The target is a copper-binding protein from Alphaproteobacteria.

Target sequence: MTRSESLMLASLALTFPAATLAGQPDWSHPMPVHVDLSSFKFAPATIRLKAGQPVLLHLVNASSGGHDFTAKDFFAAASVRSSDAAKISKGSIEVAGHQSAEVALVPKAGRYSLRCSHAFHSTLGMKGTILVQ

Starting nanobody binder, with both chains numbered sequentially: EVQLVESGGGLVQPGGSLTLSCAASGSNFSRKPYAWYRQAPGKKRELVAGIDIDGVSAYADSVKGRFTISRDNAKNSVYLQMNSLRAEDTAVYYCAVDLPRYRGKAHWGQGTLVTVSS

Backbone model:
């Protein structure tokens, strides 16, 4: 009575889920988020995001004048896709007249100020809020 | 360098009207946004109105419906039409330009005095 209990467990191919690459967001399908920049507003003025969900921030300036998307604390708290990091300077994305910009990021929970930092634009109404829940 | 010269200030009775002018020198007037600010005695300078390069305008709440900003690119000029003037509109009025090269910094004229008094 020879009993060969074949333990097939030792040949387990270790296919680790993407979790073994912890710290790397999945950039394959970020949620698109559209923001229009114009004189003198953001549309929408309140941007609602889900914490931890990758987004593709799509900023469109259809006006002829330059605007920016200045949100220092928002960008500082976010995990920005490394290939997009150079588009952010001092917590701001400049968008020239008739141009657009895209930045992928993972937002962190919080309530953040948004403004255009061009002279007098925010005082004329070009400000908003980013709400990440 | 842009130079701004304001004119048209003066003494006006409450309920009256006045048109301020701002002559801008330098290149590319049509490619710059402009604003009017004012400073009452003992107060901080405050924004009154702004106009972008497409002619879209915006106003401080205190002047909405009474003041109109406009621009004439052919004359390199910005205007402020002030109607229904009140004593609290008494101030030195300054023309300003957004200089994109120096982001966030406005360049100012010398100002023109508006006095609203009986």

All structures and binding effects described here are computed predictions, not laboratory measurements.

Step 1. Binder Asp54 hydrogen-bonds to target Ser64, while binder Arg103 forms salt bridges with target Asp68 and Glu94 and a hydrogen bond with Ser92. Is any binding benefit predicted from p.Asp54Pro/p.Arg103Leu?

Result: None; it fares worse than the starting design, which remains the baseline. Pro54 only grazes the target and Leu103 finds no stable partner, so the lost polar bonds probably matter.

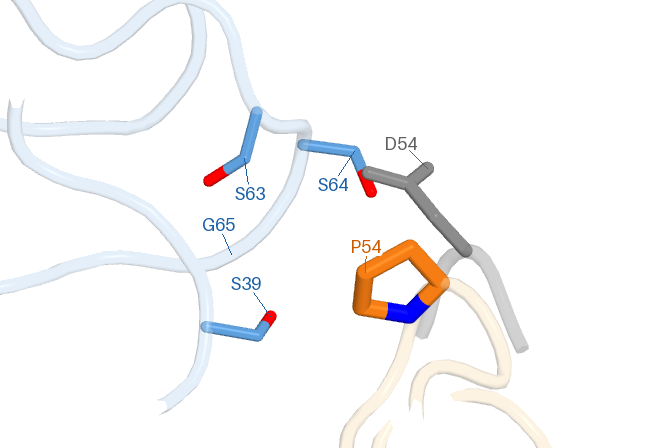
Mutation p.Asp54Pro, old side chain gray and new orange, with target Ser39, Ser63, Ser64 and Gly65 in blue. Throughout, dashed lines are the polar contacts of just the one model drawn; the description keeps to bonds found in a majority of the models.

Step 2. Binder Tyr34 grazes target Phe120, and binder Arg103 pairs with the target's acids. Is p.Tyr34Arg/p.Arg103Tyr expected to bind more tightly or more loosely than the baseline?

Result: More loosely, as modelled. Arg34 still grazes Phe120, but binder Tyr37 loses its packing there. Neutral Tyr103 cannot replace the salt bridges, a likely cost.

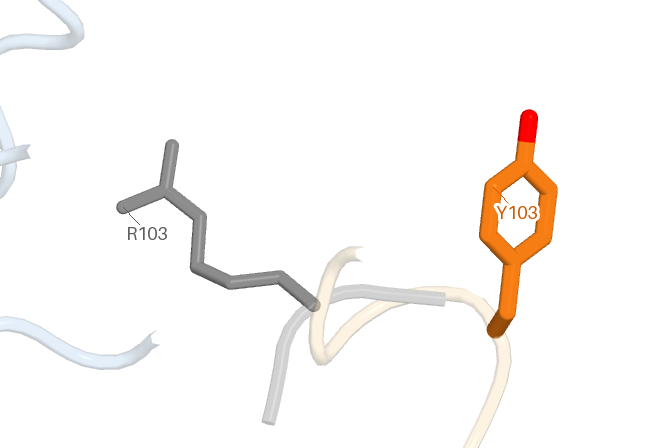
Mutation p.Arg103Tyr, with the old binder overlaid on the new pose.

Step 3. Binder Asp98 hydrogen-bonds to target His118 and rests against Ala119 and Phe120; binder Arg103 holds its salt bridges. Does p.Asp98Ile/p.Arg103Asn disrupt predicted association?

Result: Yes, computed association suffers. Ile98 keeps the packing without the hydrogen bond, and Asn103, short and uncharged, makes no lasting contact. Either loss could be responsible.

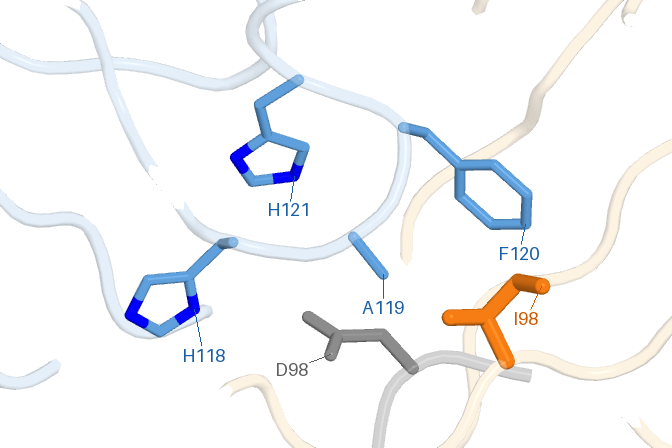
Mutation p.Asp98Ile beside target His118, Ala119, Phe120 and His121.

Step 4. Binder Ala58 sits against target Phe40 and Leu124, and binder Ala106 brushes target Ala119. Does p.Ala58Gly/p.Ala106Val leave modelled binding intact?

Result: Yes, and the prediction improves, making this the baseline. Gly58 retains only faint contact, Val106 still brushes Ala119, and the binder loses Tyr37's packing and Asp98's hydrogen bond. These contacts do not explain the gain.

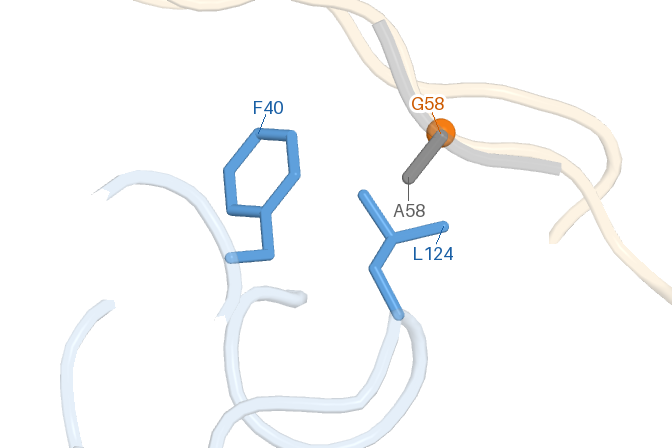
Mutation p.Ala58Gly beside target Phe40 and Leu124.

Step 5. Binder Gly50, in CDR2, lightly touches target Phe40, Phe120 and Leu124; Pro100, in CDR3, has no stable partner. Any predicted benefit from p.Gly50Trp/p.Pro100His?

Result: None. It is a large predicted liability, and the binder cannot be placed reliably. Tryptophan may crowd the hydrophobic patch, though His100 could contribute.

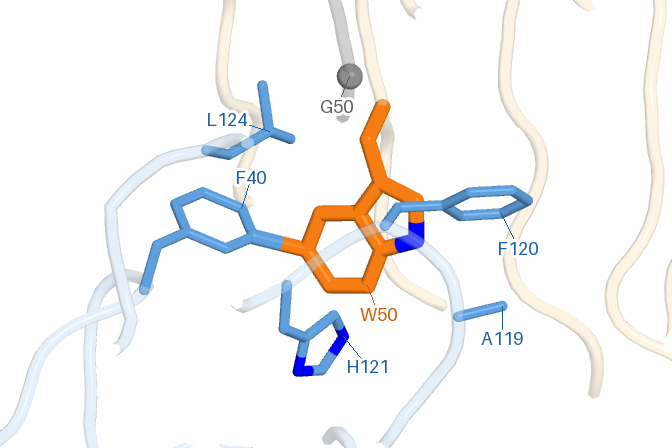
Mutation p.Gly50Trp with target Phe40, Phe120 and Leu124.

Step 6. Binder Asp54 bonds to the backbone and side chain of target Ser64, and binder Ser57 skims target Phe40. Does p.Asp54Pro/p.Ser57Leu tighten or loosen predicted binding?

Result: Predicted binding loosens. Leu57 still only skims Phe40, although binder Asp52 now packs there. Proline's ring cannot form hydrogen bonds, so losing the hold on Ser64 is the likely cause.

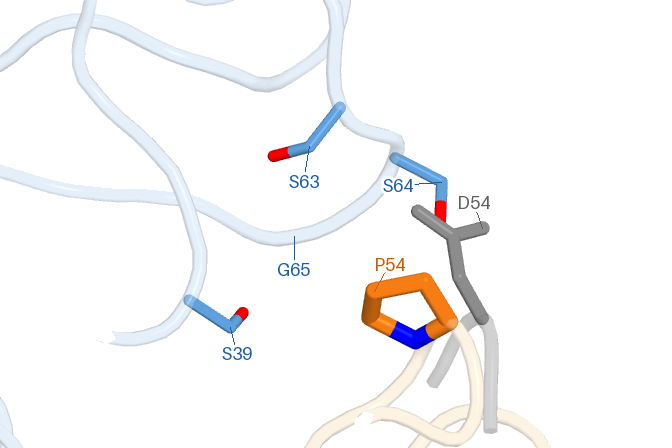
Mutation p.Asp54Pro near target Ser39, Ser63, Ser64 and Gly65.

Step 7. Binder Ile53 lies against target Ser64 and Gly65, while binder Arg103 has no persistent contact in this baseline. Does p.Ile53Arg/p.Arg103Tyr disrupt modelled association?

Result: Yes, it is predicted to weaken. Arg53 keeps the same neighbours and Tyr103 merely brushes target Glu94 and Ser117. Binder Asp98 gains a bond to the target's Ala119 backbone, but binder Asp54 loses its packing against Ser64, so arginine may unsettle CDR2.

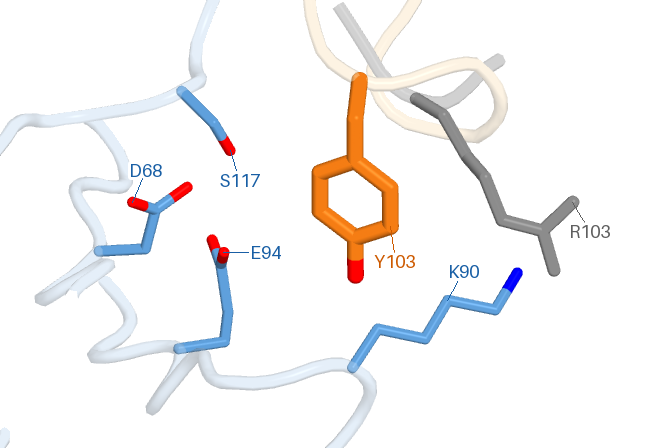
Mutation p.Arg103Tyr near target Asp68, Lys90, Glu94 and Ser117.

Step 8. Binder Asp98 rests against target Ala119 and Phe120, and binder Arg103 remains unengaged. Does p.Asp98Ile/p.Arg103Tyr leave predicted binding intact?

Result: No, computed binding is severely impaired, with no dependable arrangement from which to read contacts. As in step 3, removing both charged side chains from this polar region seems unfavorable.

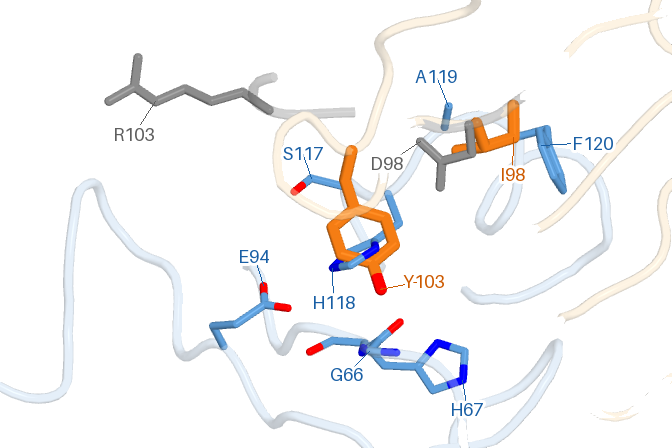
Mutations p.Asp98Ile/p.Arg103Tyr overlaid on the earlier design's pose, near target Glu94, Ser117, His118 and Phe120.

Step 9. Starting from those same contacts, is any binding benefit expected from p.Asp98Glu/p.Arg103Lys?

Result: Yes, a predicted benefit, and this becomes the baseline. Glu98 hydrogen-bonds to target His118 and the Ala119 backbone. Lys103 forms salt bridges with target Asp68 and Glu94 and leans on His118. Both charges are preserved, suggesting that reach and shape matter, though neither mutation is tested alone.

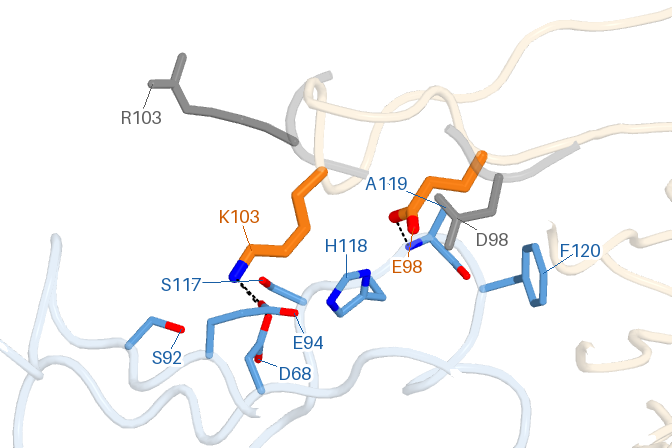
Mutations p.Asp98Glu/p.Arg103Lys with target Asp68, Glu94, His118 and Ala119.

Step 10. Binder Ser57 skims target Phe40, and binder Lys103 pairs with target Asp68 and Glu94. Is p.Ser57Thr/p.Lys103Ala predicted to bind more tightly or more loosely?

Result: More loosely, in the model. Thr57 behaves like serine, while Ala103 just grazes target Ser117. A new backbone hydrogen bond between binder Gly104 and Ser117 apparently cannot offset the lost salt bridges.

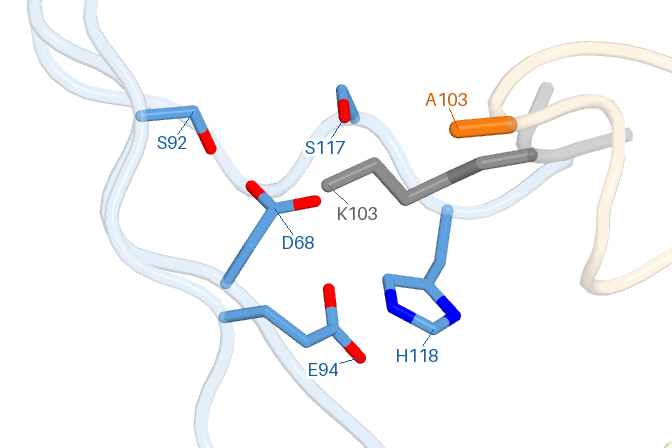
Mutation p.Lys103Ala near target Asp68, Glu94, Ser117 and His118.

Step 11. In the binder's CDR1, Pro33 presses against target Phe120 and Tyr34 grazes it. Does p.Pro33Ser/p.Tyr34Phe disrupt computed association?

Result: No, predicted association is promoted, and the baseline takes both mutations. Each new residue touches Phe120 only lightly. Binder Glu98 trades target Ala119 for a hydrogen bond to His121, binder Gly104 bonds to the target's Ser117 backbone, and binder Ile53 leaves target Gly65. The benefit may be indirect, through loop positioning.

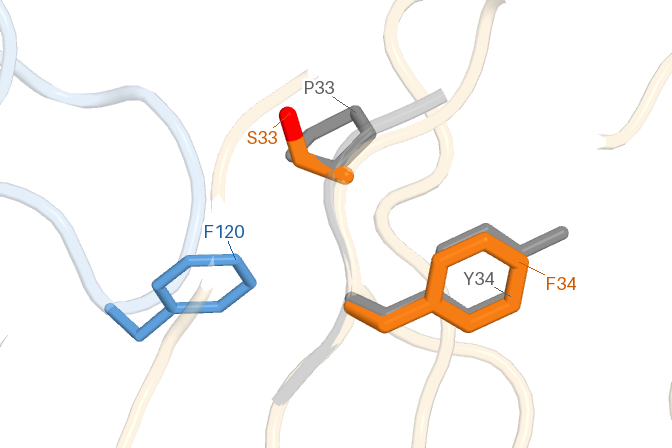
Mutations p.Pro33Ser/p.Tyr34Phe beside target Phe120.

Step 12. Binder Gly58 scarcely reaches target Phe40 and Leu124; binder Lys103 engages target Asp68, Glu94 and Ser92. Any predicted benefit from p.Gly58Ala/p.Lys103Ser?

Result: None; the prediction is far worse. Ala58 fits against both hydrophobic residues and packing increases elsewhere, but Ser103 only brushes target Ser117. Losing lysine's polar network probably hurts, and alanine may add to the cost.

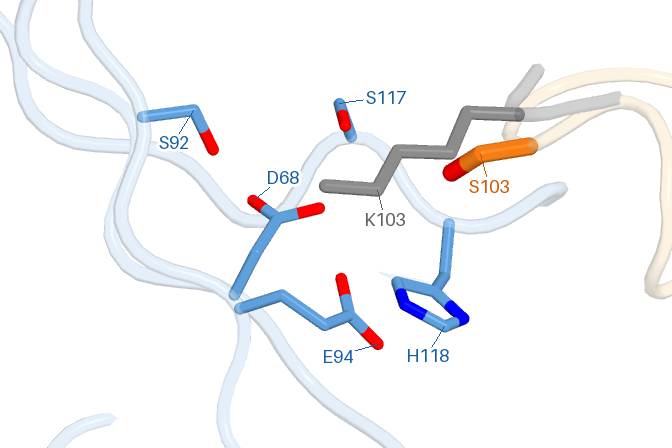
Mutation p.Lys103Ser near target Asp68, Ser92, Glu94 and Ser117.

Step 13. Binder Val56 rests on target Ser39, and binder Gly58 skims target Phe40 and Leu124. Does p.Val56Ile/p.Gly58Ala tighten or loosen modelled binding?

Result: Looser binding is predicted. Ile56 keeps its contact and Ala58 adds packing, but binder Asp52 stops packing against Ser39 and binder Gly104 loses its backbone bond. Together with steps 4 and 12, this suggests that glycine at 58 lets the binder seat better.

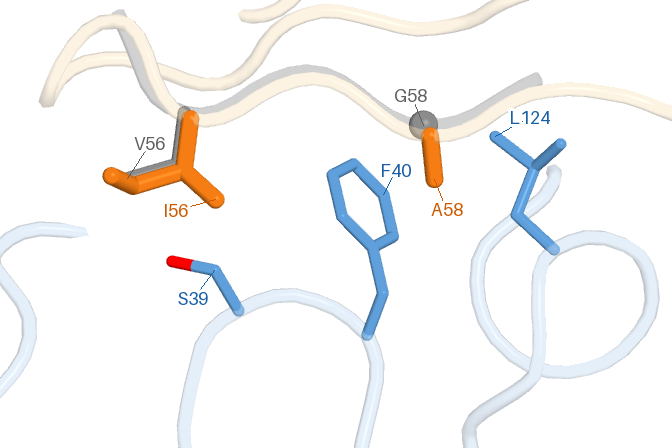
Mutations p.Val56Ile/p.Gly58Ala with target Ser39, Phe40 and Leu124.

Step 14. Binder Ile53 contacts target Ser64, and binder Lys103 bonds with target Asp68, Glu94 and Ser92. Does p.Ile53Pro/p.Lys103Ile leave predicted binding intact?

Result: Yes, the prediction is essentially unchanged, and the baseline stays. Pro53 nestles against target Ser64 and Gly65, Ile103 against target Ser117 and His118, and binder Val106 against target Phe120. This packing plausibly compensates for the missing salt bridges.

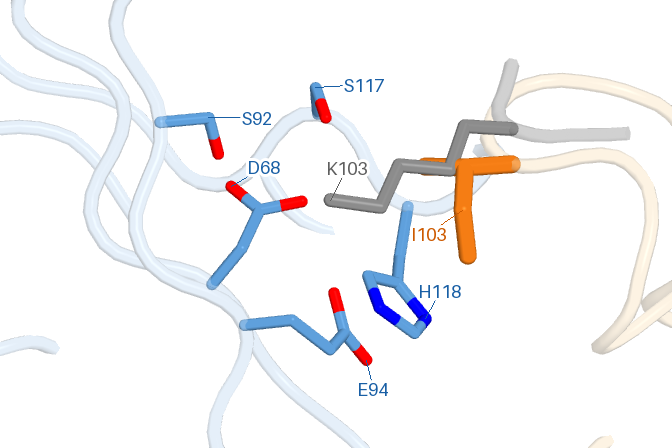
Mutation p.Lys103Ile near target Asp68, Glu94, Ser117 and His118.

Step 15. Binder Gly50 lightly touches target Phe40, Phe120 and Leu124, and binder Val56 rests on target Ser39. Does p.Gly50Phe/p.Val56Leu disrupt modelled association?

Result: Yes, predicted association is greatly weakened. Phe50 packs against those hydrophobic residues and target His121, but the binder shifts. Leu56 moves to target Phe40 and Gly65, while binder Asp52 and Ile53 lose target Ser39 and Ser64, respectively. Bulk at 50 probably displaces CDR2, consistent with step 5.

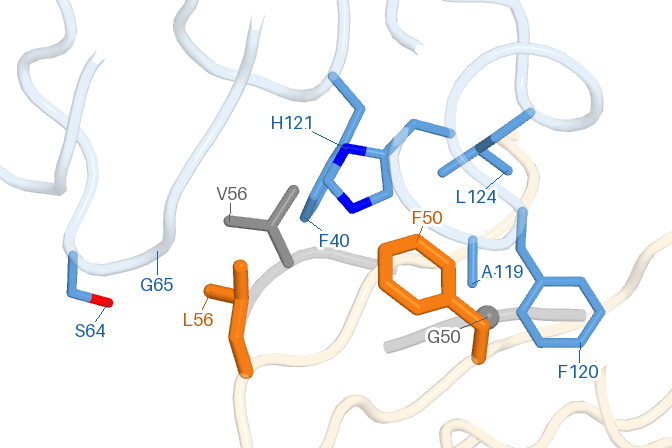
Mutations p.Gly50Phe/p.Val56Leu with target Phe40, Gly65, Phe120, His121 and Leu124.

The best design is the baseline from step 11, carrying p.Pro33Ser/p.Tyr34Phe/p.Ala58Gly/p.Asp98Glu/p.Arg103Lys/p.Ala106Val. It is predicted to be far better than the start, with a confidently modelled interface.

Final sequence: EVQLVESGGGLVQPGGSLTLSCAASGSNFSRKSFAWYRQAPGKKRELVAGIDIDGVSGYADSVKGRFTISRDNAKNSVYLQMNSLRAEDTAVYYCAVELPRYKGKVHWGQGTLVTVSS

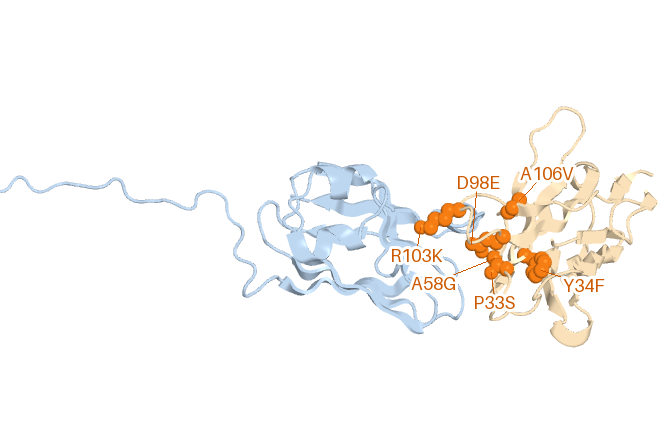
The final complex, target pale blue and binder pale orange, with side chains that differ from the start as orange spheres.

Against this target, the predictions favor hydrophobic contact flanked by polar bonds. Binder Ala35 and Leu47 meet target Phe120, with Leu47 also covering target Thr123 and Leu124. In CDR2, they favor hydrogen-bond acceptors, Asp52 and Asp54, facing target Ser39 and Ser64, supported by nonpolar binder residues at 53 and 56. In CDR3, they favor Glu98 reaching target His118 and His121, Lys103 facing target Asp68, Glu94 and Ser92, and Gly104 pairing with the backbone of target Ser117. Binder Ser33 and Phe34 are favored as a pair.

Because mutations come in twos, single-position preferences remain inferences. The predictions favor keeping glycine at binder positions 50 and 58, and avoiding aromatic bulk at 50, proline at 54, isoleucine at 98, and loss of the charge at 103 without compensating packing.